The starting design is a 68-residue helical minibinder that lays its first two helices against a globin domain-containing protein from Onchocercidae.

Target sequence: MYVESKRHANKSSANICAEEIKRLSQEQRYIIQKTFKYLYNDPQKNGQKIFVLLLGDFPEYKQIWPQFSGIPDSSIITADVVKEHGLVYLAGLKAIIDSMPYEEKLVKTINRITTAHLKWNICKSHIMNMLKEVVVILQSYPHCQGKHVEEAWFTLFDVIGNLVDTFK

Starting design: MSEELEEKLRRLMKLWRRARKKGVPPSAVALFFELIEAENDPEALSAVADRLIEELEAFGLDDDDDDD

In silico complex, binder last:
Amino acid sequence: MYVESKRHANKSSANICAEEIKRLSQEQRYIIQKTFKYLYNDPQKNGQKIFVLLLGDFPEYKQIWPQFSGIPDSSIITADVVKEHGLVYLAGLKAIIDSMPYEEKLVKTINRITTAHLKWNICKSHIMNMLKEVVVILQSYPHCQGKHVEEAWFTLFDVIGNLVDTFK
Amino acid sequence: MSEELEEKLRRLMKLWRRARKKGVPPSAVALFFELIEAENDPEALSAVADRLIEELEAFGLDDDDDDD
């Protein structure tokens, strides 16, 4: 039973990813690709800003990342490990976004990333709280402002969050 | 980093968290990003932190109910 369910779930996980990814229209994928270039112009600094905002809003999230768990709240702004992880985070997001022109690659990339993160206490609420901080950084760039940009990024993160929660 | 600056940043992060819950003005977000940009310059970090604390306190986020 469990082995059969696991194998069937693997086929189903790719199909579930493929169906969820259809929620991202071609226009939304274009918007995300274009606006992400502003974030990735300085990925270390923008990644740092995202995580400083997140850990400022949710200090308990330090426990998700072992390298953060011992850092006092006052030290988060200047912590090199936060800058380093911010860069890693944006590189992972870049992998998804670079896959957007290639439907099969996008399905595989999202499936791999959501599956790789399922071993920990990460759920959709963590994903959507991260989105809030990404939007703050995006809004600091005039070309990334607007409801259509926010909606495109919301849809991407909602897709990822739904998949994370579905595969738990 | 000096002990005085550490205490200032600790107070700032507490105020900032409360401000984010209520909604911060765009000027406060801009100062917060200046703070991050100044991280390797203790005098700049302290000066931007002072400005941000002052703005957040003027915004009305200095009351005692920040432990919710």

On the binder's first helix, M13 and W16 rest against target I77 and L53, R17 lies against target D57 and P59, and R20 forms salt bridges with target D57 and E133. On the second, F32, F33, L35 and I36 cover a patch that includes target V52, L53, I77 and I137, while E37 and E39 pair with target lysines.

All structures and outcomes here are predictions, with no measurements behind them. Each mutant is built on the best design so far, called the reference.

## Mutant 1: E6K

Q: If the E6K mutant were made, would it lose grip on the target?

A: No, its predicted grip stays about the same, and the reference is unchanged. Glutamate and lysine alike only graze target S74 from the first helix, so charge here seems to matter little.

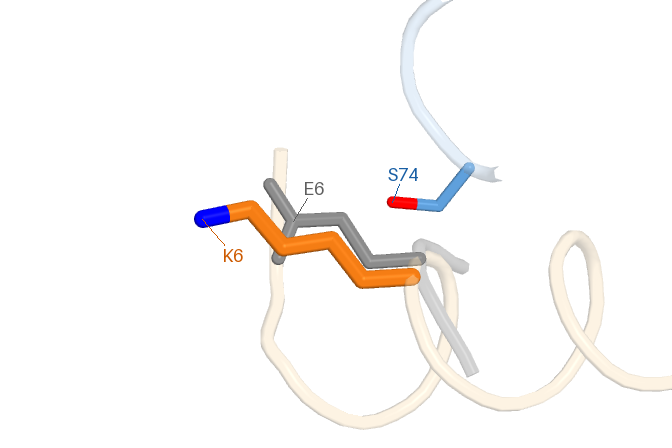
E6K near target S74, with the old side chain in gray, the new one in orange and the target in blue. Here and below, any dashes link polar atoms that lie close in one sampled model; the text counts only contacts that most of the models share.

## Mutant 2: L35Q

Q: Does binding get worse or better with L35Q?

A: Worse, most likely, so leucine stays. Both side chains reach from the second helix to target I77, but a polar amide is probably a poorer partner for that hydrocarbon surface.

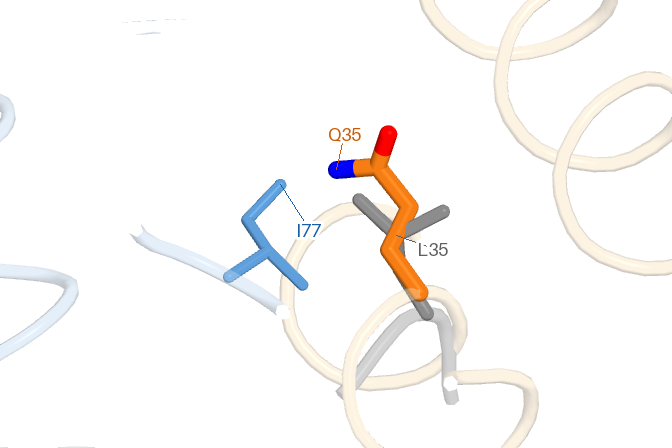
L35Q beside target I77.

## Mutant 3: W16Y, F33D, I36Y, E37Y

Q: Do W16Y, F33D, I36Y and E37Y together leave binding intact?

A: No, they severely impair predicted binding and are dropped. In the reference, W16, F33 and I36 cover the area around target V52 and L53, and E37 pairs with target K49. The mutant cannot be placed reliably, so its contacts are unknown. Adding polar groups to a hydrophobic interface is a plausible cause, but no single mutation can be blamed.

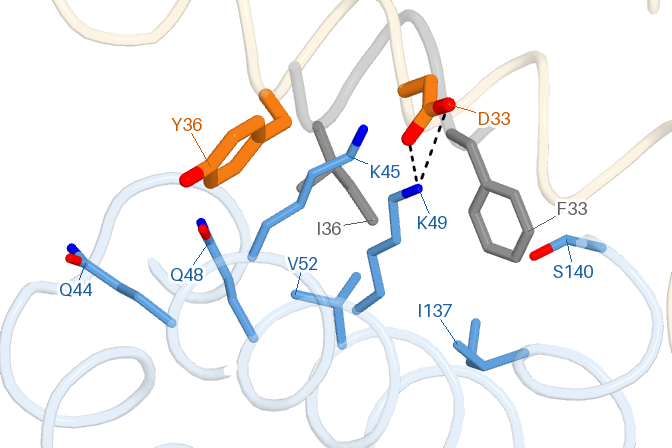
I36Y and F33D with target Q48, K49, V52 and I137.

## Mutant 4: E39S

Q: Would E39S compromise the binder's hold on the target?

A: Unlikely; the predicted hold tightens greatly, making this the new reference. At the end of the second helix, glutamate's salt bridges to target K45 and K83 give way to a serine that hydrogen-bonds to target Q48 and nestles against I77 and T78. Binder N40 also gains a hydrogen bond to target K83. A small polar residue apparently fits well enough to outweigh the lost charge pairing.

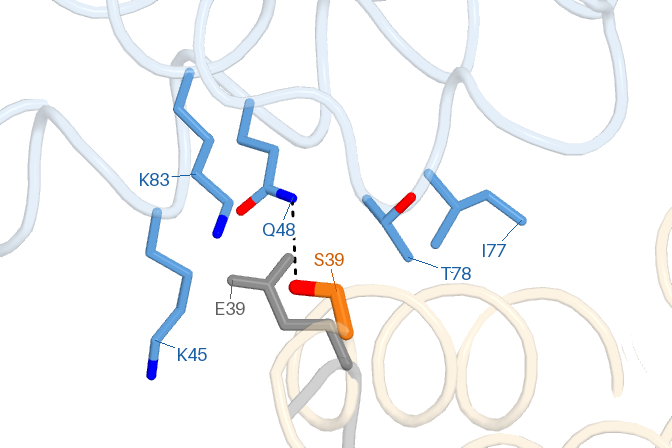
E39S among target K45, Q48, I77, T78 and K83.

## Mutant 5: R17S

Q: How does R17S affect recognition of the target?

A: Predicted recognition suffers, so arginine stays. In the current reference, R17 hydrogen-bonds to the backbone of target G56, leans on P59 and forms a salt bridge with D73. Serine only brushes target G56 and D57, and presumably lacks the reach and charge to do more.

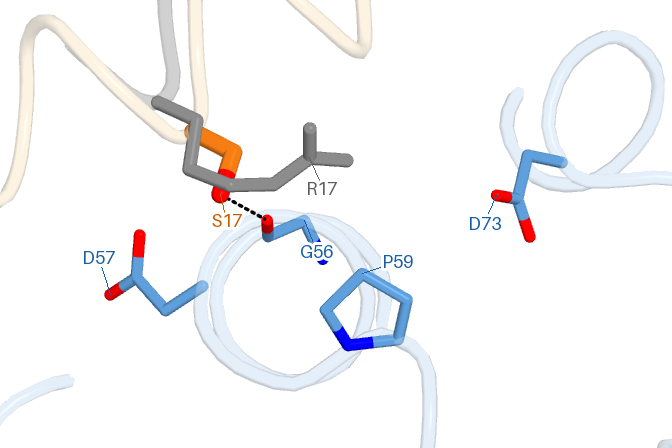
R17S with target G56, D57, P59 and D73.

## Mutant 6: E37L

Q: Would the binder lose grip with E37L?

A: Yes, its grip is expected to loosen, and the reference stands. Leucine still touches target K45 but loses glutamate's packing and salt bridge with target K49. That lysine seems to want a polar partner.

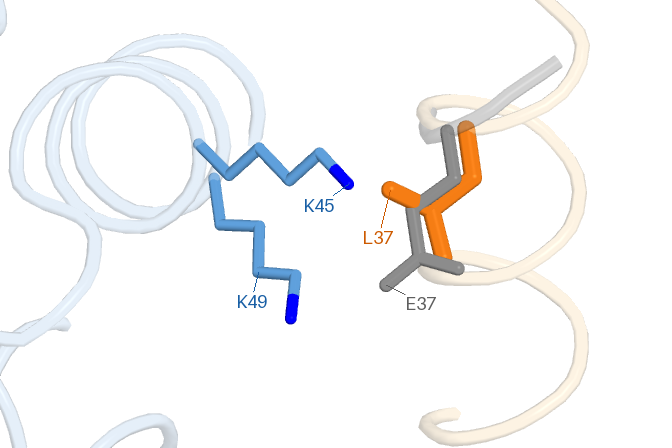
E37L beside target K45 and K49.

## Mutant 7: E43A

Q: Is binding better or worse with E43A?

A: Most likely neither, so the mutation is not kept. Neither residue makes lasting contact with the target from this third-helix position, which fits the lack of effect.

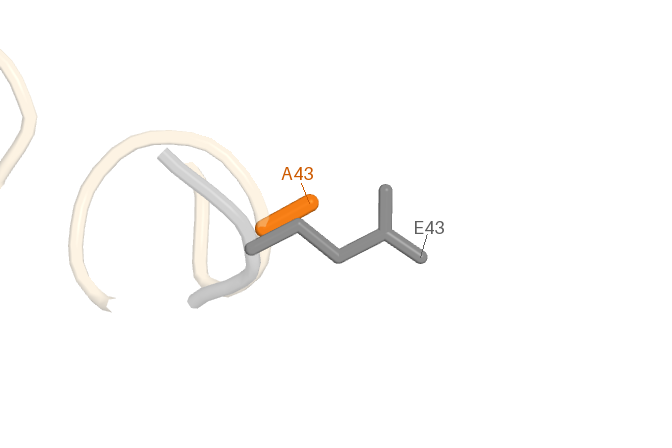
E43A, with no target residue close enough to show.

## Mutant 8: R20H

Q: Does R20H leave binding intact?

A: No, predicted binding is badly impaired, and arginine stays. Histidine touches and hydrogen-bonds to target D57, and binder W16 gains a hydrogen bond there too, but the salt bridges to target D57 and E133 disappear. A shorter, mostly neutral side chain probably cannot satisfy this acidic patch.

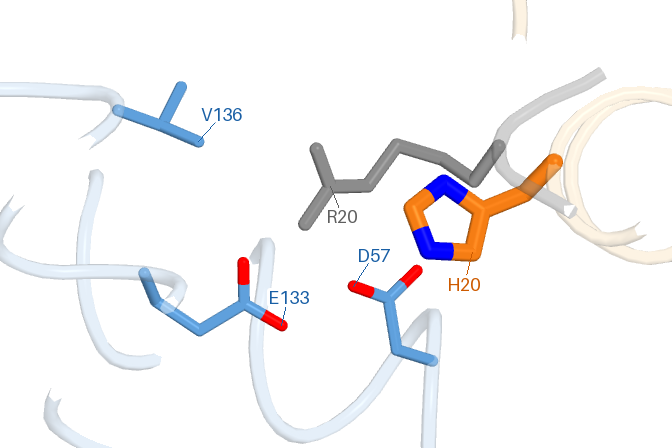
R20H with target D57, E133 and V136.

## Mutant 9: L52F

Q: Would L52F compromise the binder's hold?

A: Yes, the modelled hold weakens, so leucine stays. This third-helix position has no stable contact with the target either way, yet the second helix's contacts shift. Binder F32 and I36 gain interactions, while F33 leaves target L53 and E37 loses its packing against target K49. The bulkier ring may disturb how the binder's helices fit together.

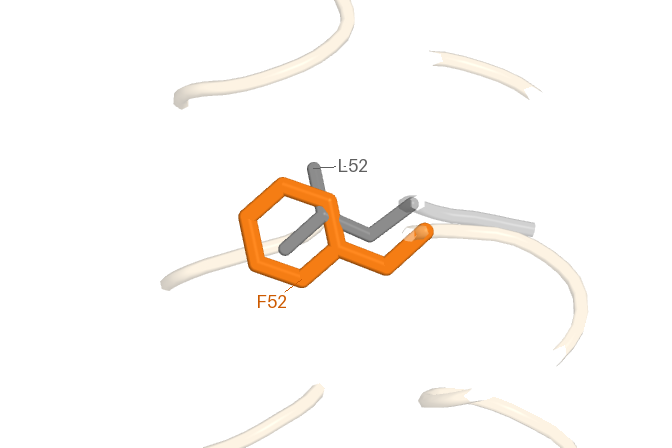
L52F, with no target residue near enough to draw.

## Mutant 10: N40E

Q: What does N40E do to recognition of the target?

A: Predicted recognition looks essentially the same, and the reference keeps asparagine. In the loop after the second helix, a hydrogen bond to target K83 becomes a salt bridge. Either kind of polar pairing seems adequate.

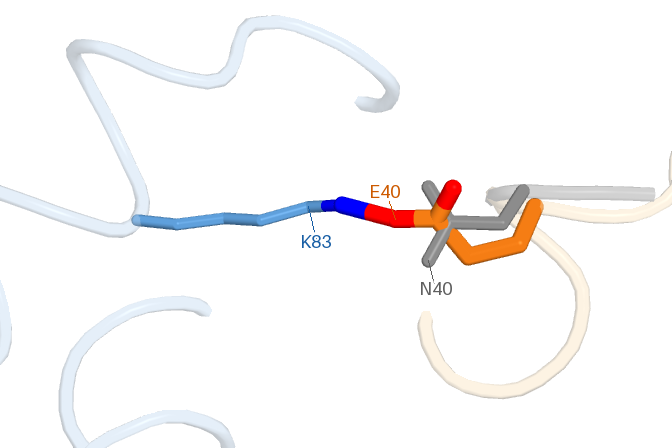
N40E beside target K83.

## Mutant 11: E37Y

Q: If the E37Y mutant were made, would it lose grip?

A: No, the computed grip is about level, so the reference stands. Tyrosine keeps the packing against target K45 and K49 and replaces the K49 salt bridge with a hydrogen bond, although binder S39 loses its bond to target Q48. The hydroxyl may supply the polar partner that leucine could not.

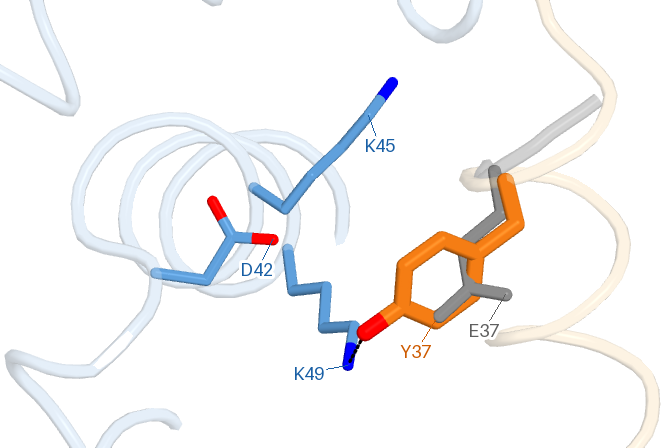
E37Y with target D42, K45 and K49.

## Mutant 12: E37D

Q: Does binding get worse or better with E37D?

A: Better, most likely, and this becomes the reference. Aspartate keeps the salt bridge to target K49 while giving up glutamate's packing against K45 and K49. The contacts alone do not explain the gain, though a shorter side chain may sacrifice less freedom when it pairs.

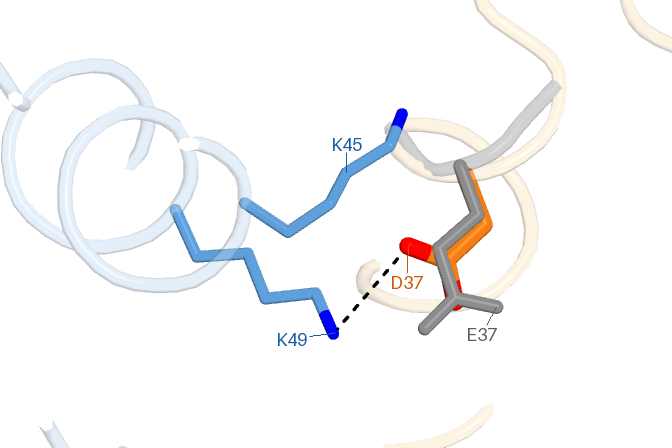
E37D beside target K45 and K49.

## Mutant 13: I36M

Q: Does I36M leave binding intact?

A: No, predicted binding falls sharply, so isoleucine stays. From the second helix, I36 fits against target Q48, K49 and V52, whereas methionine loses Q48. Both are hydrophobic, which suggests that isoleucine's compact, branched shape matters.

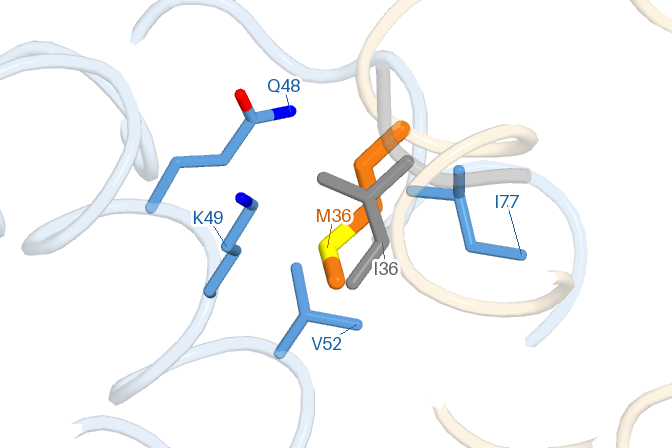
I36M among target Q48, K49, V52 and I77.

## Mutant 14: S39L

Q: Is S39L likely to compromise the hold on the target?

A: Yes, the predicted hold is far weaker, and serine stays. Leucine meets target I77 and T78 just as serine does. Some new contacts appear elsewhere, but binder L9, M13 and N40 lose theirs with target S74, I77 and K83, respectively. The larger side chain probably forces the binder to sit differently.

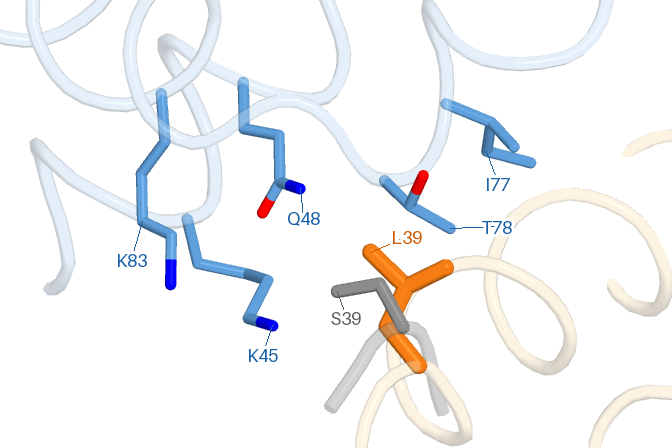
S39L among target K45, Q48, I77, T78 and K83.

## Mutant 15: L35V

Q: How well does the binder recognise the target with L35V?

A: Predicted recognition improves, and L35V joins the reference. Valine and leucine both lie against target I77, so the contacts offer no clear explanation. Taken with L35Q, the result suggests a preference for a compact hydrophobic residue.

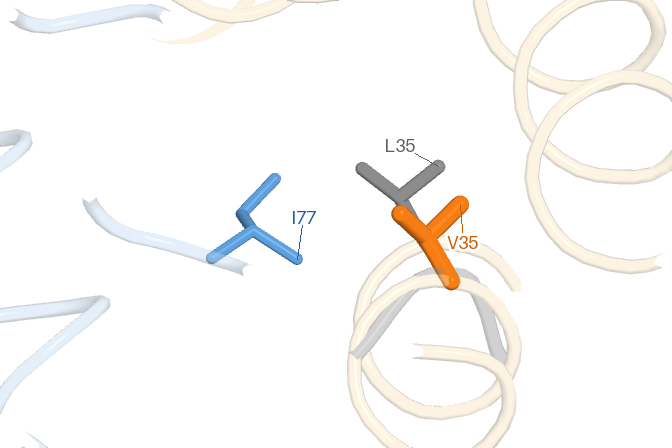
L35V beside target I77.

## Mutant 16: I36F

Q: Would the I36F mutant lose grip on the target?

A: Yes, its predicted grip loosens greatly, and the reference stands. Phenylalanine still reaches target Q48, K49 and V52, but its neighbours suffer. Binder F33 loses target L53, D37 loses its salt bridge to target K49, and S39 loses its hydrogen bond to target Q48. The ring seems a poor fit for the space isoleucine fills.

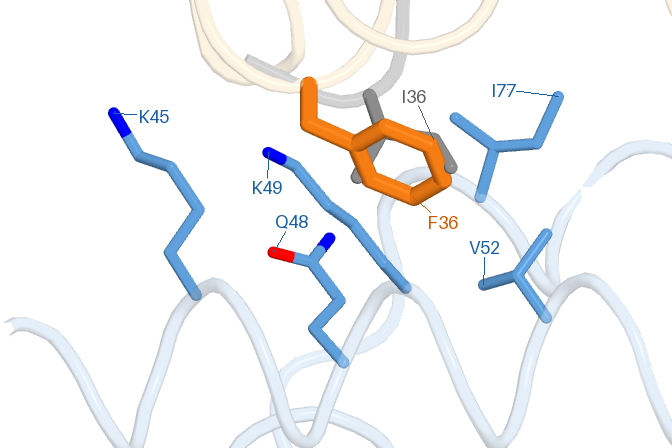
I36F among target K45, Q48, K49, V52 and I77.

## Mutant 17: V24M

Q: Is binding worse or better with V24M?

A: Worse, most likely, so valine stays. Neither residue holds onto the target from this loop between the first two helices. Binder R17 even regains its bonds to target G56 and D73, so the contacts leave the decline unexplained.

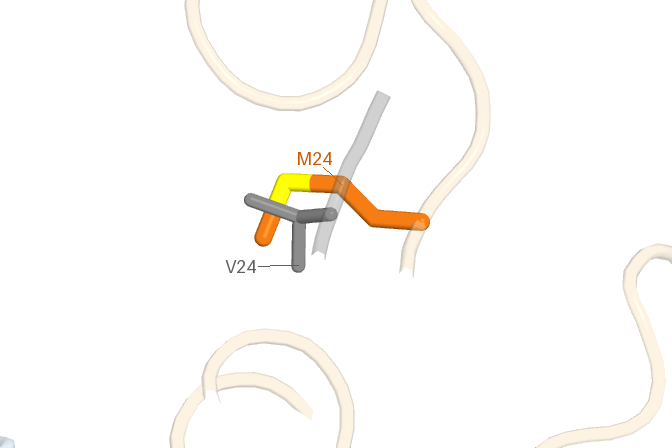
V24M, with no target residue close enough to appear.

## Mutant 18: S39Q, R51E, G60D, L61F

Q: Do S39Q, R51E, G60D and L61F together leave binding intact?

A: No, computed binding is much poorer, and none is kept. Glutamine retains serine's links to target Q48 and T78 but loses I77, and binder N40 lets go of target K83. Binder positions 51, 60 and 61 lie off the interface before and after. Crowding at position 39 would echo S39L, but the other mutations may contribute.

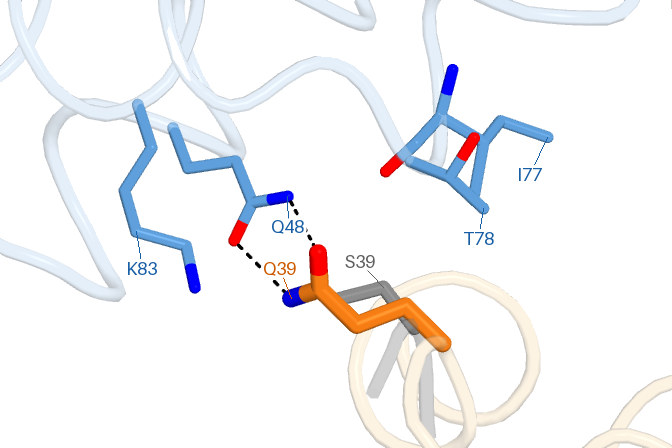
S39Q with target Q48, I77, T78 and K83.

## Mutant 19: E6K, A19G, F33L, D37N

Q: Would E6K, A19G, F33L and D37N together compromise the hold?

A: Unlikely; the hold is predicted to tighten, and all four enter the reference. L33 keeps phenylalanine's contacts with target K49 and I137 but drops L53 and S140. N37 hydrogen-bonds to target K49 in place of the salt bridge. Binder position 6 still only skims target S74, and position 19 stays off the interface. Elsewhere, binder R10 meets target S74, and R17 recovers its bonds to target G56 and D73. E6K alone makes little difference in the starting design, and the gain cannot be assigned to any one mutation.

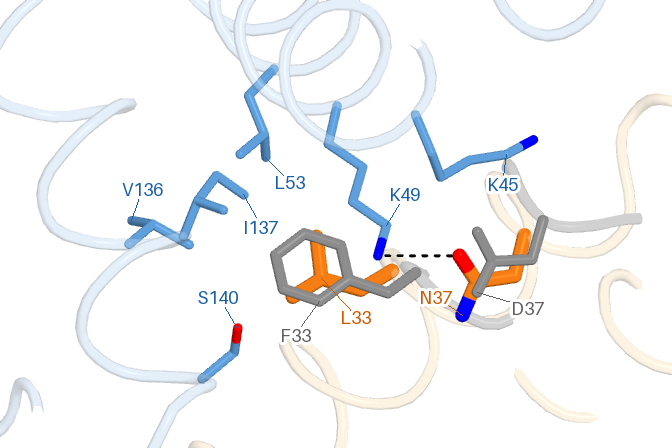
F33L and D37N with target K45, K49, L53, I137 and S140.

## The resulting design

The best design overall is mutant 19, which carries E6K, A19G, F33L, L35V, E37N and E39S relative to the start. It is predicted to bind far better than the starting design, and its interface is modelled with confidence.

Final design: MSEELKEKLRRLMKLWRRGRKKGVPPSAVALFLEVINASNDPEALSAVADRLIEELEAFGLDDDDDDD

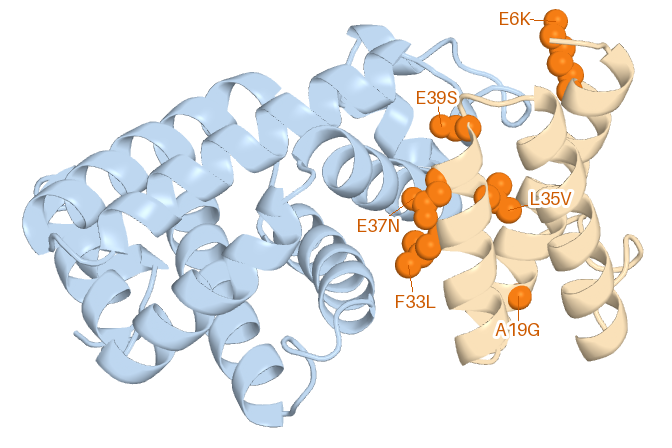
The final complex, with the target in pale blue, the binder in pale orange and the side chains that differ from the start as orange spheres.

On the binder's first helix, the predictions favor long, positive side chains facing the target's acidic residues: R17 for D73, and R20 for D57 and E133. On the second, they favor branched hydrophobic residues, with I36 against target Q48, K49 and V52, and V35 against target I77. Binder M13, W16, F32 and L33 complete the hydrophobic face, although none of these positions is tested alone.

Around that face, the predictions favor a small serine at binder position 39 and a polar partner for target K49 at position 37, where aspartate is the best single change and asparagine appears in the best combination. At position 40, either asparagine or glutamate suits target K83. They argue against shortening the arginines at 17 and 20, and against glutamine at 35, flexible or aromatic replacements at 36, a purely hydrophobic residue at 37 and larger side chains at 39. Added bulk is also disfavored at 24 and 52, even though both lie off the interface.